User: The target is a Card1 endonuclease domain-containing protein from Cohaesibacter, possibly a single domain of it: MAQKKTLAELIAKSGAWLDEGRSGTLREAKRNRPASTLLASHFRAFERIKKRLFKGSLSISDLDPVEACIVEALQGCDLVLQTEEGILRAHTPQARRFITGGWLEEVACLAALEAGADEVRYGQSVRWRIDGYEGENEIDVIARFDQRLAFYSCKAFGAGYQRSNDRRRKKLMEALHEADNLADHFGSQNSFVGLILTTDLYDNYNRKPKYEALFGKARALNVQLITLDDMKWGRLIKAMALAKE

The starting minibinder is: GLALLQEILALGIALFNSLDDMDEKEVRKEFKKIIRMLLEWFNSSGNKKKYPDNYREFKKIRKEVMNDDYDAEERADMLDKVIVIVGELIQAQ

Here is the predicted structure of the unmutated complex.
């Protein structure tokens, strides 16, 4: 029986190597799962309270039922503290990193595992050397599906999208090119590349993209866009599983 | 040292809490000051090598801040990240 290569060995084919020990941990991602899955599935509700959680100015009395469920999950994961006065705060550096974007890498990592990935890394530092130049990158999520690498870039941008917002359109396109560059650096033609965005980029009423040029470019670059519409747990798993096709 | 990190954190939080009330020119000036102070910290005592992940993230933020390449939403997001970085560095001391 031919010996299958590990994720680290597949990365090594590109002339790069994992900086072991400089990554997120699966144990922590699993511990935070009740919170990260709710943030993904109810991102608009989370977005409404995020800044106040960070500032420590959110009152428990001001929450609607969905926001209350989110806060309850965050408290259960020790990511939010409540004062005697009912004020809610993301109270540690780890909690603050989680609410400012770390949750998306964690939930994507968990979804890749549920989708059948044999190995997954998130927040993984990778070193490389090309023609005397040395560098390092951090890859948001790397997964191994059998003998195929999948790279997922994660951007927890705001949910709202307006065609007239030129800066947002520019940032979305930049994120796409960054994701594409991952395959050029660390992958092969067989590698899967996904870009996970918390922005509402699909018009369900008209069944078409809101930012047609982005989707067209993603298709040309062979990058799978995974958007706010895909953030429900079951849909996220299916989106991650496209790497198996 | 630690005292510098604590001062940077206090300035970062103060700026974050005042973003909606400050003149845009003053915000940009104060943000650049915070970035320069954090760069000074990283340039000292081998801190770039000790904390390479934090430094890598900081460099990306510094590029955008020093070039004034952000809007109000991006400013709040970048300042959040600076506060996170500094908090993690303080904890690591």
């Amino acid at each position: 029986m031919a010996q299958k290569k590990t994720l680290a060995e597949l990365i090594a084919k590109s002339g790069a190597w994992l900086d072991e020990g400089r990554s997120g941990t699966l144990r922590e991602a699993k511990r935070n799962r009740p919170a990260s899955t709710l943030l993904a599935s109810h991102f608009r509700a989370f977005e409404r309270i995020k800044k106040r959680l960070f500032k420590g100015s959110l009152s428990i009395s001001d929450l609607d039922p969905v926001e209350a469920c989110i806060v309850e999950a965050l408290q259960g994961c020790d990511l939010v503290l409540q004062t005697e006065e009912g004020i809610l705060r993301a109270h540690t550096p780890q909690a603050r990193r989680f609410i400012t974007g770390g949750w998306l890498e964690e939930v994507a990592c968990l979804a890749a595992l549920e989708a059948g990935a044999d190995e997954v890394r998130y927040g993984q530092s990778v070193r490389w050397r090309i023609d005397g130049y040395e560098g390092e990158n951090e890859i948001d999520v790397i997964a191994r599906f059998d003998q195929r690498l999948a790279f997922y870039s994660c951007k927890a941008f705001g949910a709202g999208y307006q065609r007239s917002n030129d800066r947002r359109r520019k940032k979305l396109m930049e994120a796409l090119h960054e994701a594409d560059n991952l395959a050029d650096h660390f992958g092969s033609q067989n590698s899967f590349v996904g870009l996970i965005l918390t922005t509402d980029l699909y018009d369900n009423y008209n069944r078409k993209p809101k930012y047609e040029a982005l989707f067209g470019k993603a298709r040309a670059l062979n990058v799978q866009l995974i958007t706010l519409d895909d953030m429900k747990w079951g849909r996220l798993i299916k989106a991650m599983a496209l790497a198996k096709e | 040292g630690l005292a510098l990190l604590q001062e940077i954190l206090a300035l970062g939080i103060a700026l974050f809490n005042s973003l909606d009330d400050m003149d845009e020119k003053e915000v940009r000036k104060e943000f650049k000051k915070i970035i320069r102070m954090l760069l000074e910290w990283f340039n000292s005592s081998g801190n770039k090598k000790k904390y390479p992940d934090n430094y890598r993230e900081f460099k990306k933020i510094r590029k955008e801040v020093m070039n004034d390449d952000y809007d109000a939403e991006e400013r709040a997001d970048m300042l959040d990240k600076v506060i996170v970085i500094v908090g993690e560095l303080i904890q690591a001391q």

What does the site look like?

Expert: The binder mainly uses helices 3 and 4 to meet a largely helical surface. Its Phe16, Ile83 and Val84 gather around target Phe54. The site also includes target Lys51, Arg96, Arg97, Arg167 and Lys171 in helices, Ser125 and Glu136 in strands, and Arg22 in a loop. All structures and binding effects here come from prediction, not laboratory measurement.

User: What does Ala76→Asp do in binder helix 4?

Expert: Predicted binding is much stronger. Alanine only grazes target Lys51, whereas aspartate forms a salt bridge with it, which probably accounts for the gain. Elsewhere, binder Arg56 adds a hydrogen bond to target Ser125, and binder Glu74 settles against target Arg167. This mutant becomes the working design.

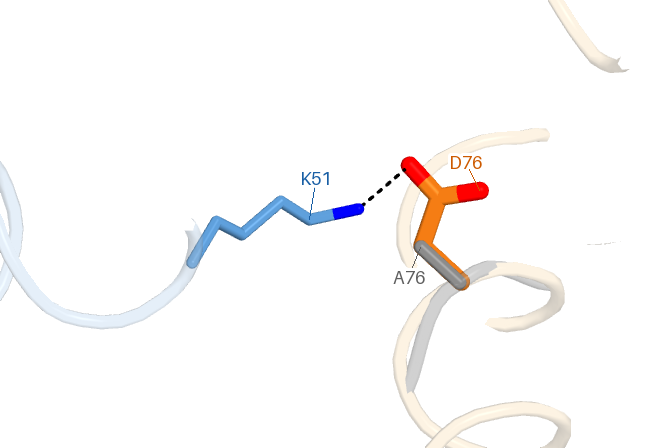
Ala76→Asp beside target Lys51, with the old side chain gray, the new one orange and target residues blue. These views use one predicted model apiece and draw its polar contacts as dashes; the discussion ignores those that don't recur across predictions.

User: And Arg56→His, in helix 3?

Expert: It scores far below the working design, so Arg56 stays. Arginine makes a salt bridge with target Glu136 and a hydrogen bond to Ser125, though it lies near the like-charged Arg22. Histidine rests against Glu136 and hydrogen-bonds to it, while binder Asp77 gains a bridge to target Lys50. These contacts do not readily explain so large a drop.

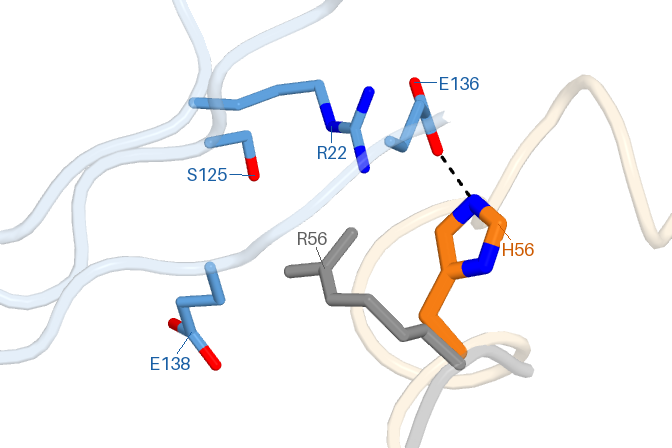
Arg56→His with target Arg22, Ser125, Glu136 and Glu138.

User: How does Val84→Ile fare in helix 4?

Expert: The predicted effect is neutral. Valine already lies against target Phe54, Arg96 and Arg97. Isoleucine keeps those contacts and reaches Thr100, so the extra carbon seems to fit without adding much. Valine is retained.

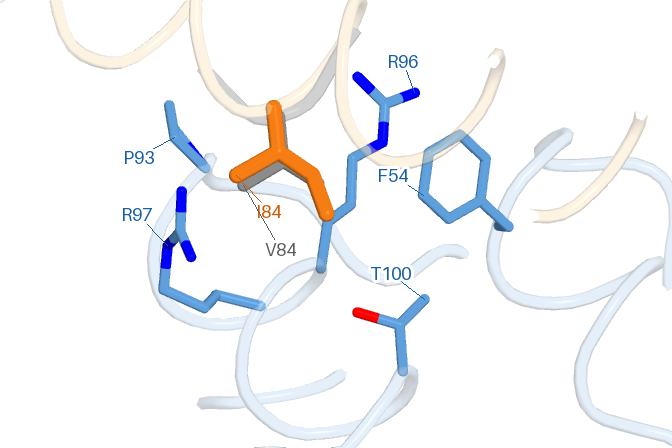
Val84→Ile among target Phe54, Arg96, Arg97 and Thr100.

User: What about Met22→Ile, in a binder loop?

Expert: It is predicted to be harmless but is not carried forward. Neither side chain makes lasting contact with the target.

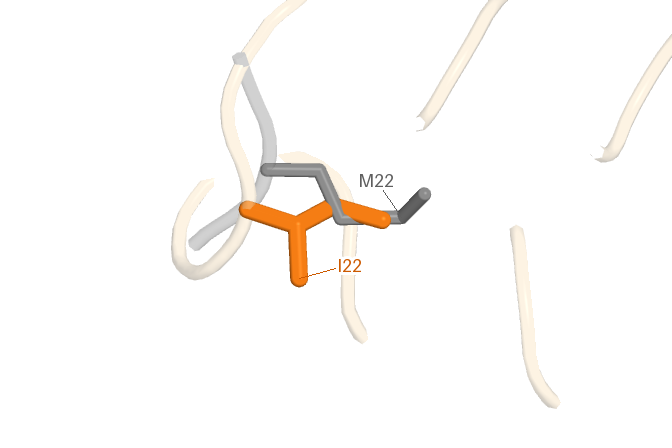
Met22→Ile, with no target residue near enough to draw.

User: What happens with Glu88→Arg in helix 4?

Expert: Predicted binding is far weaker. Glutamate forms a salt bridge with target Arg97, and reversing the charge plausibly turns attraction into repulsion. The mutant cannot be placed reliably on the target, however, so its contacts are unknown. Glu88 stays.

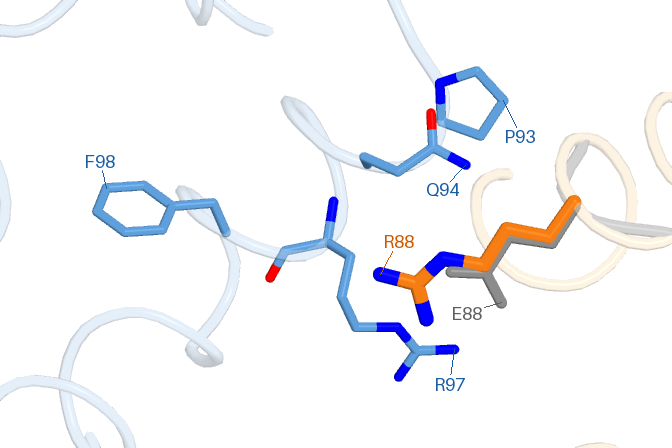
Glu88→Arg laid onto the earlier design's pose, near target Pro93, Gln94, Arg97 and Phe98.

User: And Ile13→Glu, in helix 1?

Expert: This mutant scores far above the working design and replaces it. Isoleucine has no consistent partner, while glutamate forms a salt bridge with target Arg96, probably giving helix 1 another anchor. Other contacts shift too: binder Asp77 pairs with target Lys50, binder Asp80 meets target Thr100, and binder Lys81 comes near the positive charge of target Arg97.

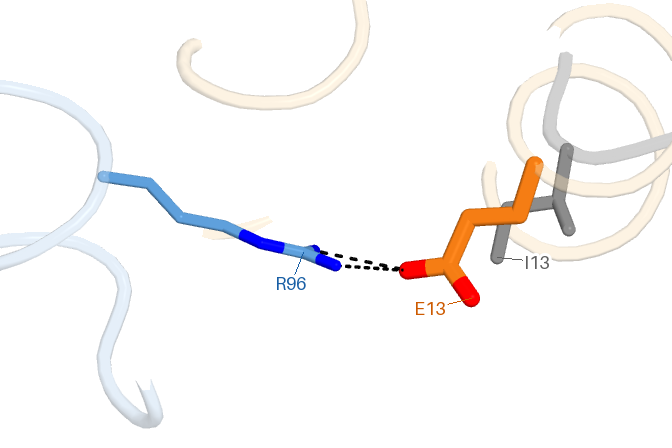
Ile13→Glu beside target Arg96.

User: What does Glu64→Ala do in helix 3?

Expert: Predicted binding is about the same. Alanine gives up the salt bridge to target Lys171, and binder Asp80 and Lys81 lose contacts around target Thr100. The bridge appears dispensable, perhaps because water competes well for both charges. The working design keeps Glu64.

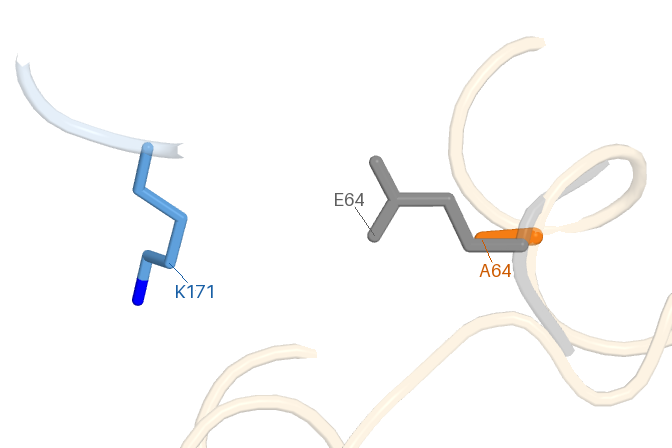
Glu64→Ala beside target Lys171.

User: How about Glu74→Tyr, in helix 4?

Expert: The predicted effect is strongly negative, and the change is dropped. Glutamate lies against target Arg167 and forms salt bridges with both it and Lys171. Tyrosine touches and hydrogen-bonds to Lys171 but leaves Arg167, so losing the charge there is a likely cause. Among other shifts, binder Arg56 loses its hydrogen bond to target Ser125, and binder Asp53 sits near the similarly acidic target Glu136.

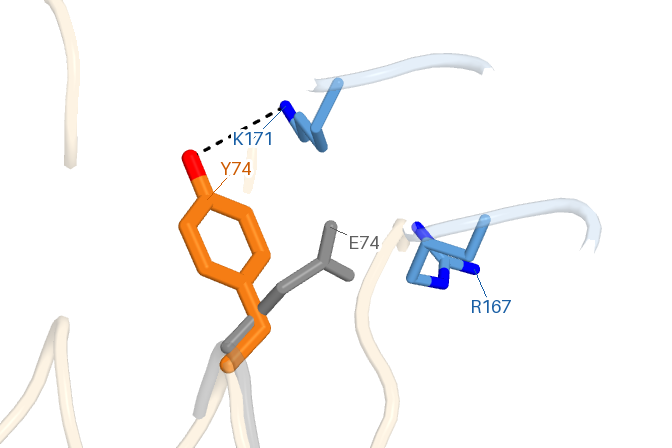
Glu74→Tyr with target Arg167 and Lys171.

User: What about Glu64→Arg?

Expert: It scores below the working design and is set aside. The bridge to target Lys171 disappears, and the new arginine sits near target Arg167. Since alanine loses the same bridge at no apparent cost, repulsion between positive charges is the likelier explanation.

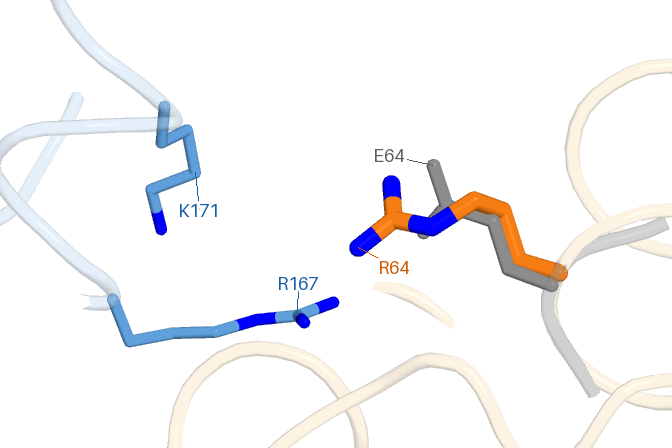
Glu64→Arg with target Arg167 and Lys171.

User: How does Asp80→Met fare in helix 4?

Expert: It is predicted to be helpful and joins the working design. Aspartate touches target Phe54 and Thr100, and methionine extends that packing to Lys51. A flexible, nonpolar side chain probably suits the aromatic ring and the lysine's hydrocarbon stem better than a carboxylate does. Meanwhile, binder Glu74 loses its bridge to target Lys171, and binder Lys81 loses both its closeness to target Arg97 and a hydrogen bond to the Thr100 backbone.

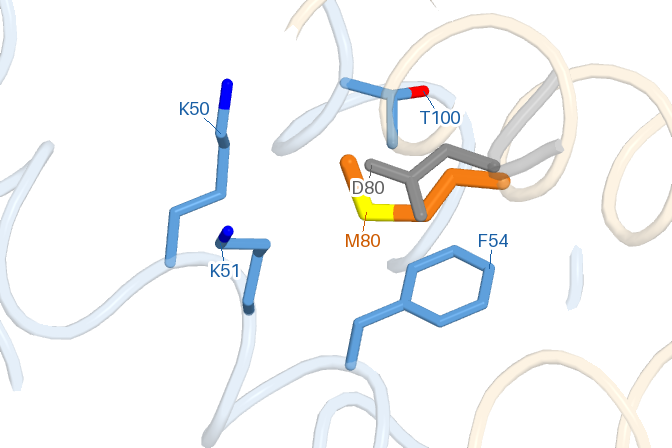
Asp80→Met among target Lys50, Lys51, Phe54 and Thr100.

User: And Glu64→Asp?

Expert: It scores level with the working design, which stays as it is. The shorter acid no longer holds target Lys171, again suggesting that this bridge matters little.

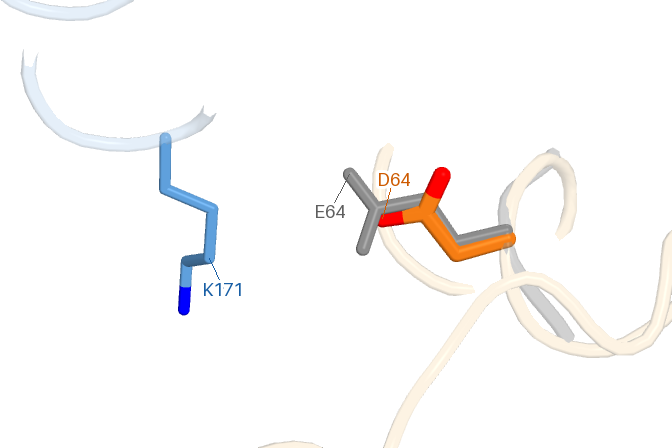
Glu64→Asp beside target Lys171.

User: What does Glu13→Asp do?

Expert: Predicted binding is essentially unchanged. In the working design, Glu13 bridges to target Arg89 as well as Arg96. Aspartate keeps only Arg96, while binder Glu73 gains a hydrogen bond to the backbone of target Gly158. Pairing an acid with Arg96 thus seems to be what counts. Glu13 remains.

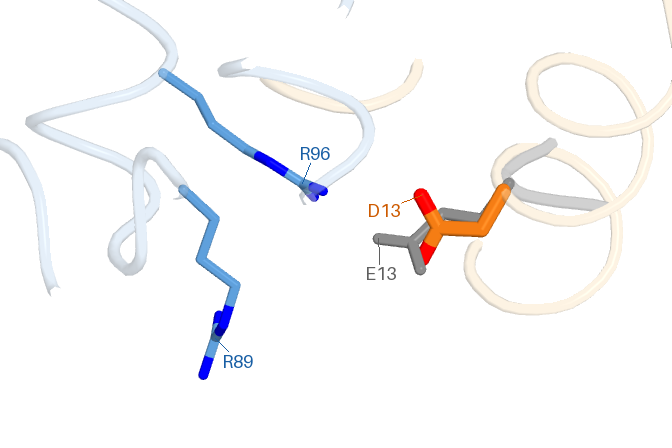
Glu13→Asp with target Arg89 and Arg96.

User: What about Glu73→Asp, in helix 4?

Expert: The change is predicted to be harmless, though it is not adopted. Glutamate forms a salt bridge with target Arg168 but also lies near the acidic Glu47. Aspartate merely brushes target Lys51, so losing an attraction and a repulsion together may even out.

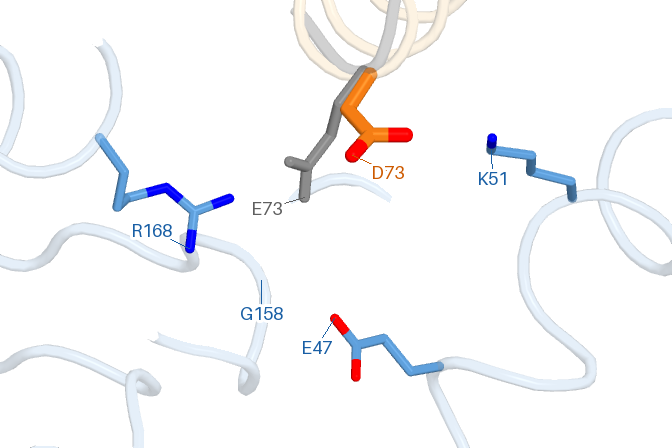
Glu73→Asp with target Glu47, Lys51, Gly158 and Arg168.

User: How does Arg56→Val fare?

Expert: The predicted effect is neutral, and Arg56 stays. Valine only skims target Glu136, giving up that salt bridge and the hydrogen bond to Ser125, but it also removes a positive charge beside target Arg22. Binder Glu73 gains a hydrogen bond to the backbone of target Gly158. Arginine appears unnecessary in this design.

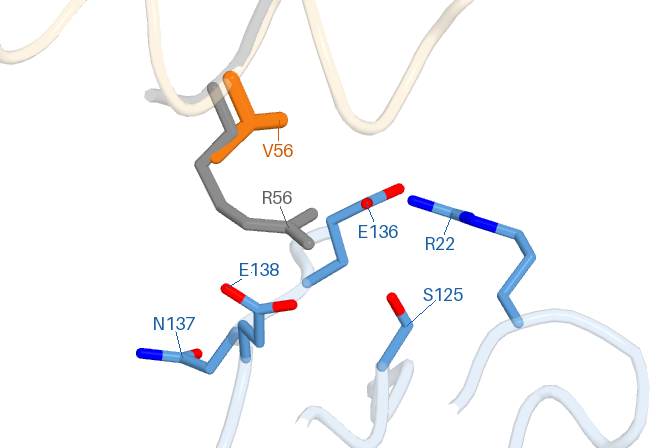
Arg56→Val with target Arg22, Ser125, Glu136 and Glu138.

User: And Gln6→Lys, in helix 1?

Expert: It scores about the same, so Gln6 is kept. Neither residue engages the target steadily, and the added charge presumably sits too far away to matter.

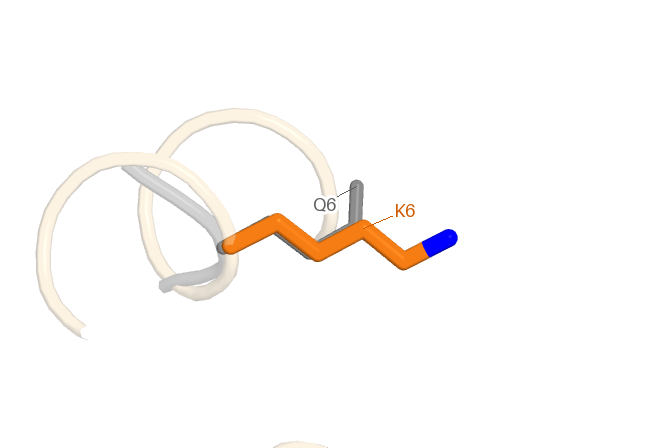
Gln6→Lys, with no target residue close enough to show.

User: What does Arg56→His do in the present working design?

Expert: Here it is predicted to be harmless, with no gain to carry forward. As before, histidine trades arginine's contacts for packing and a hydrogen bond with target Glu136, and this time binder Glu73 reaches the backbone of target Gly158. The same change scores far below the design that lacks Glu13 and Met80. Together, those residues may make the interface more tolerant, though the contacts at position 56 do not explain the difference.

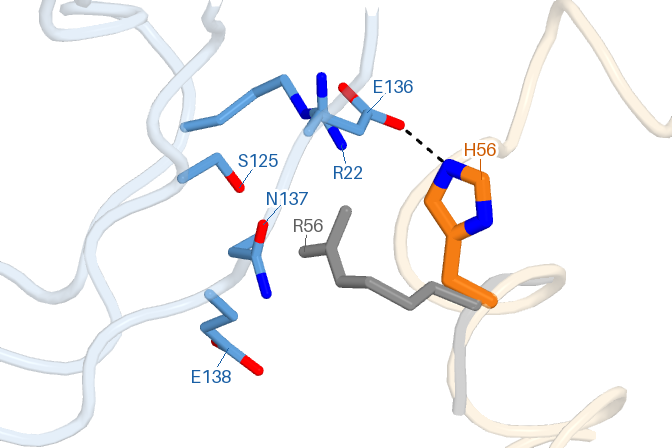
Arg56→His with target Arg22, Ser125, Glu136, Asn137 and Glu138.

User: Which design comes out best overall?

Expert: The Ile13→Glu/Ala76→Asp/Asp80→Met mutant, which scores far above the start and has a confidently predicted interface: GLALLQEILALGEALFNSLDDMDEKEVRKEFKKIIRMLLEWFNSSGNKKKYPDNYREFKKIRKEVMNDDYDAEERDDMLMKVIVIVGELIQAQ

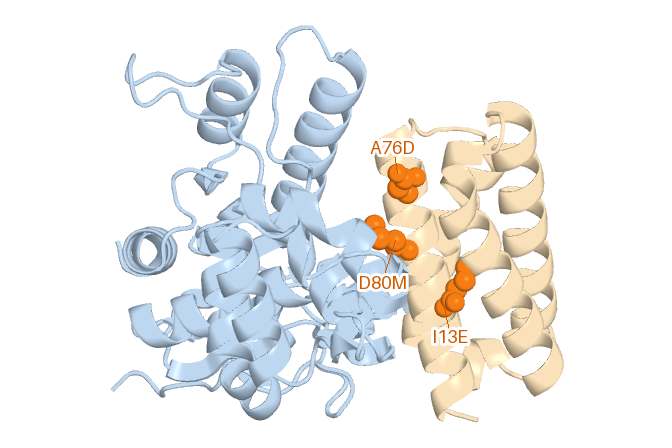
The final complex, target pale blue and binder pale orange, with Glu13, Asp76 and Met80 as orange spheres.

User: What does this target want from a binder?

Expert: The predictions favor nonpolar packing around target Phe54, supplied by binder Phe16, Met80, Ile83 and Val84, with isoleucine also accepted at 84. Around that patch they favor acids facing the target's basic residues: Glu or Asp at 13 for Arg96, Asp76 for Lys51, Glu74 for Arg167 and Glu88 for Arg97.

Not every salt bridge matters equally. Those from binder positions 64 and 73 appear dispensable, and position 56 accepts valine or histidine in the best design, although arginine is safer than histidine across backgrounds. The predictions argue against arginine at 64 or 88, where it would face the target's own positive charges, and against trading the acid at 74 for tyrosine.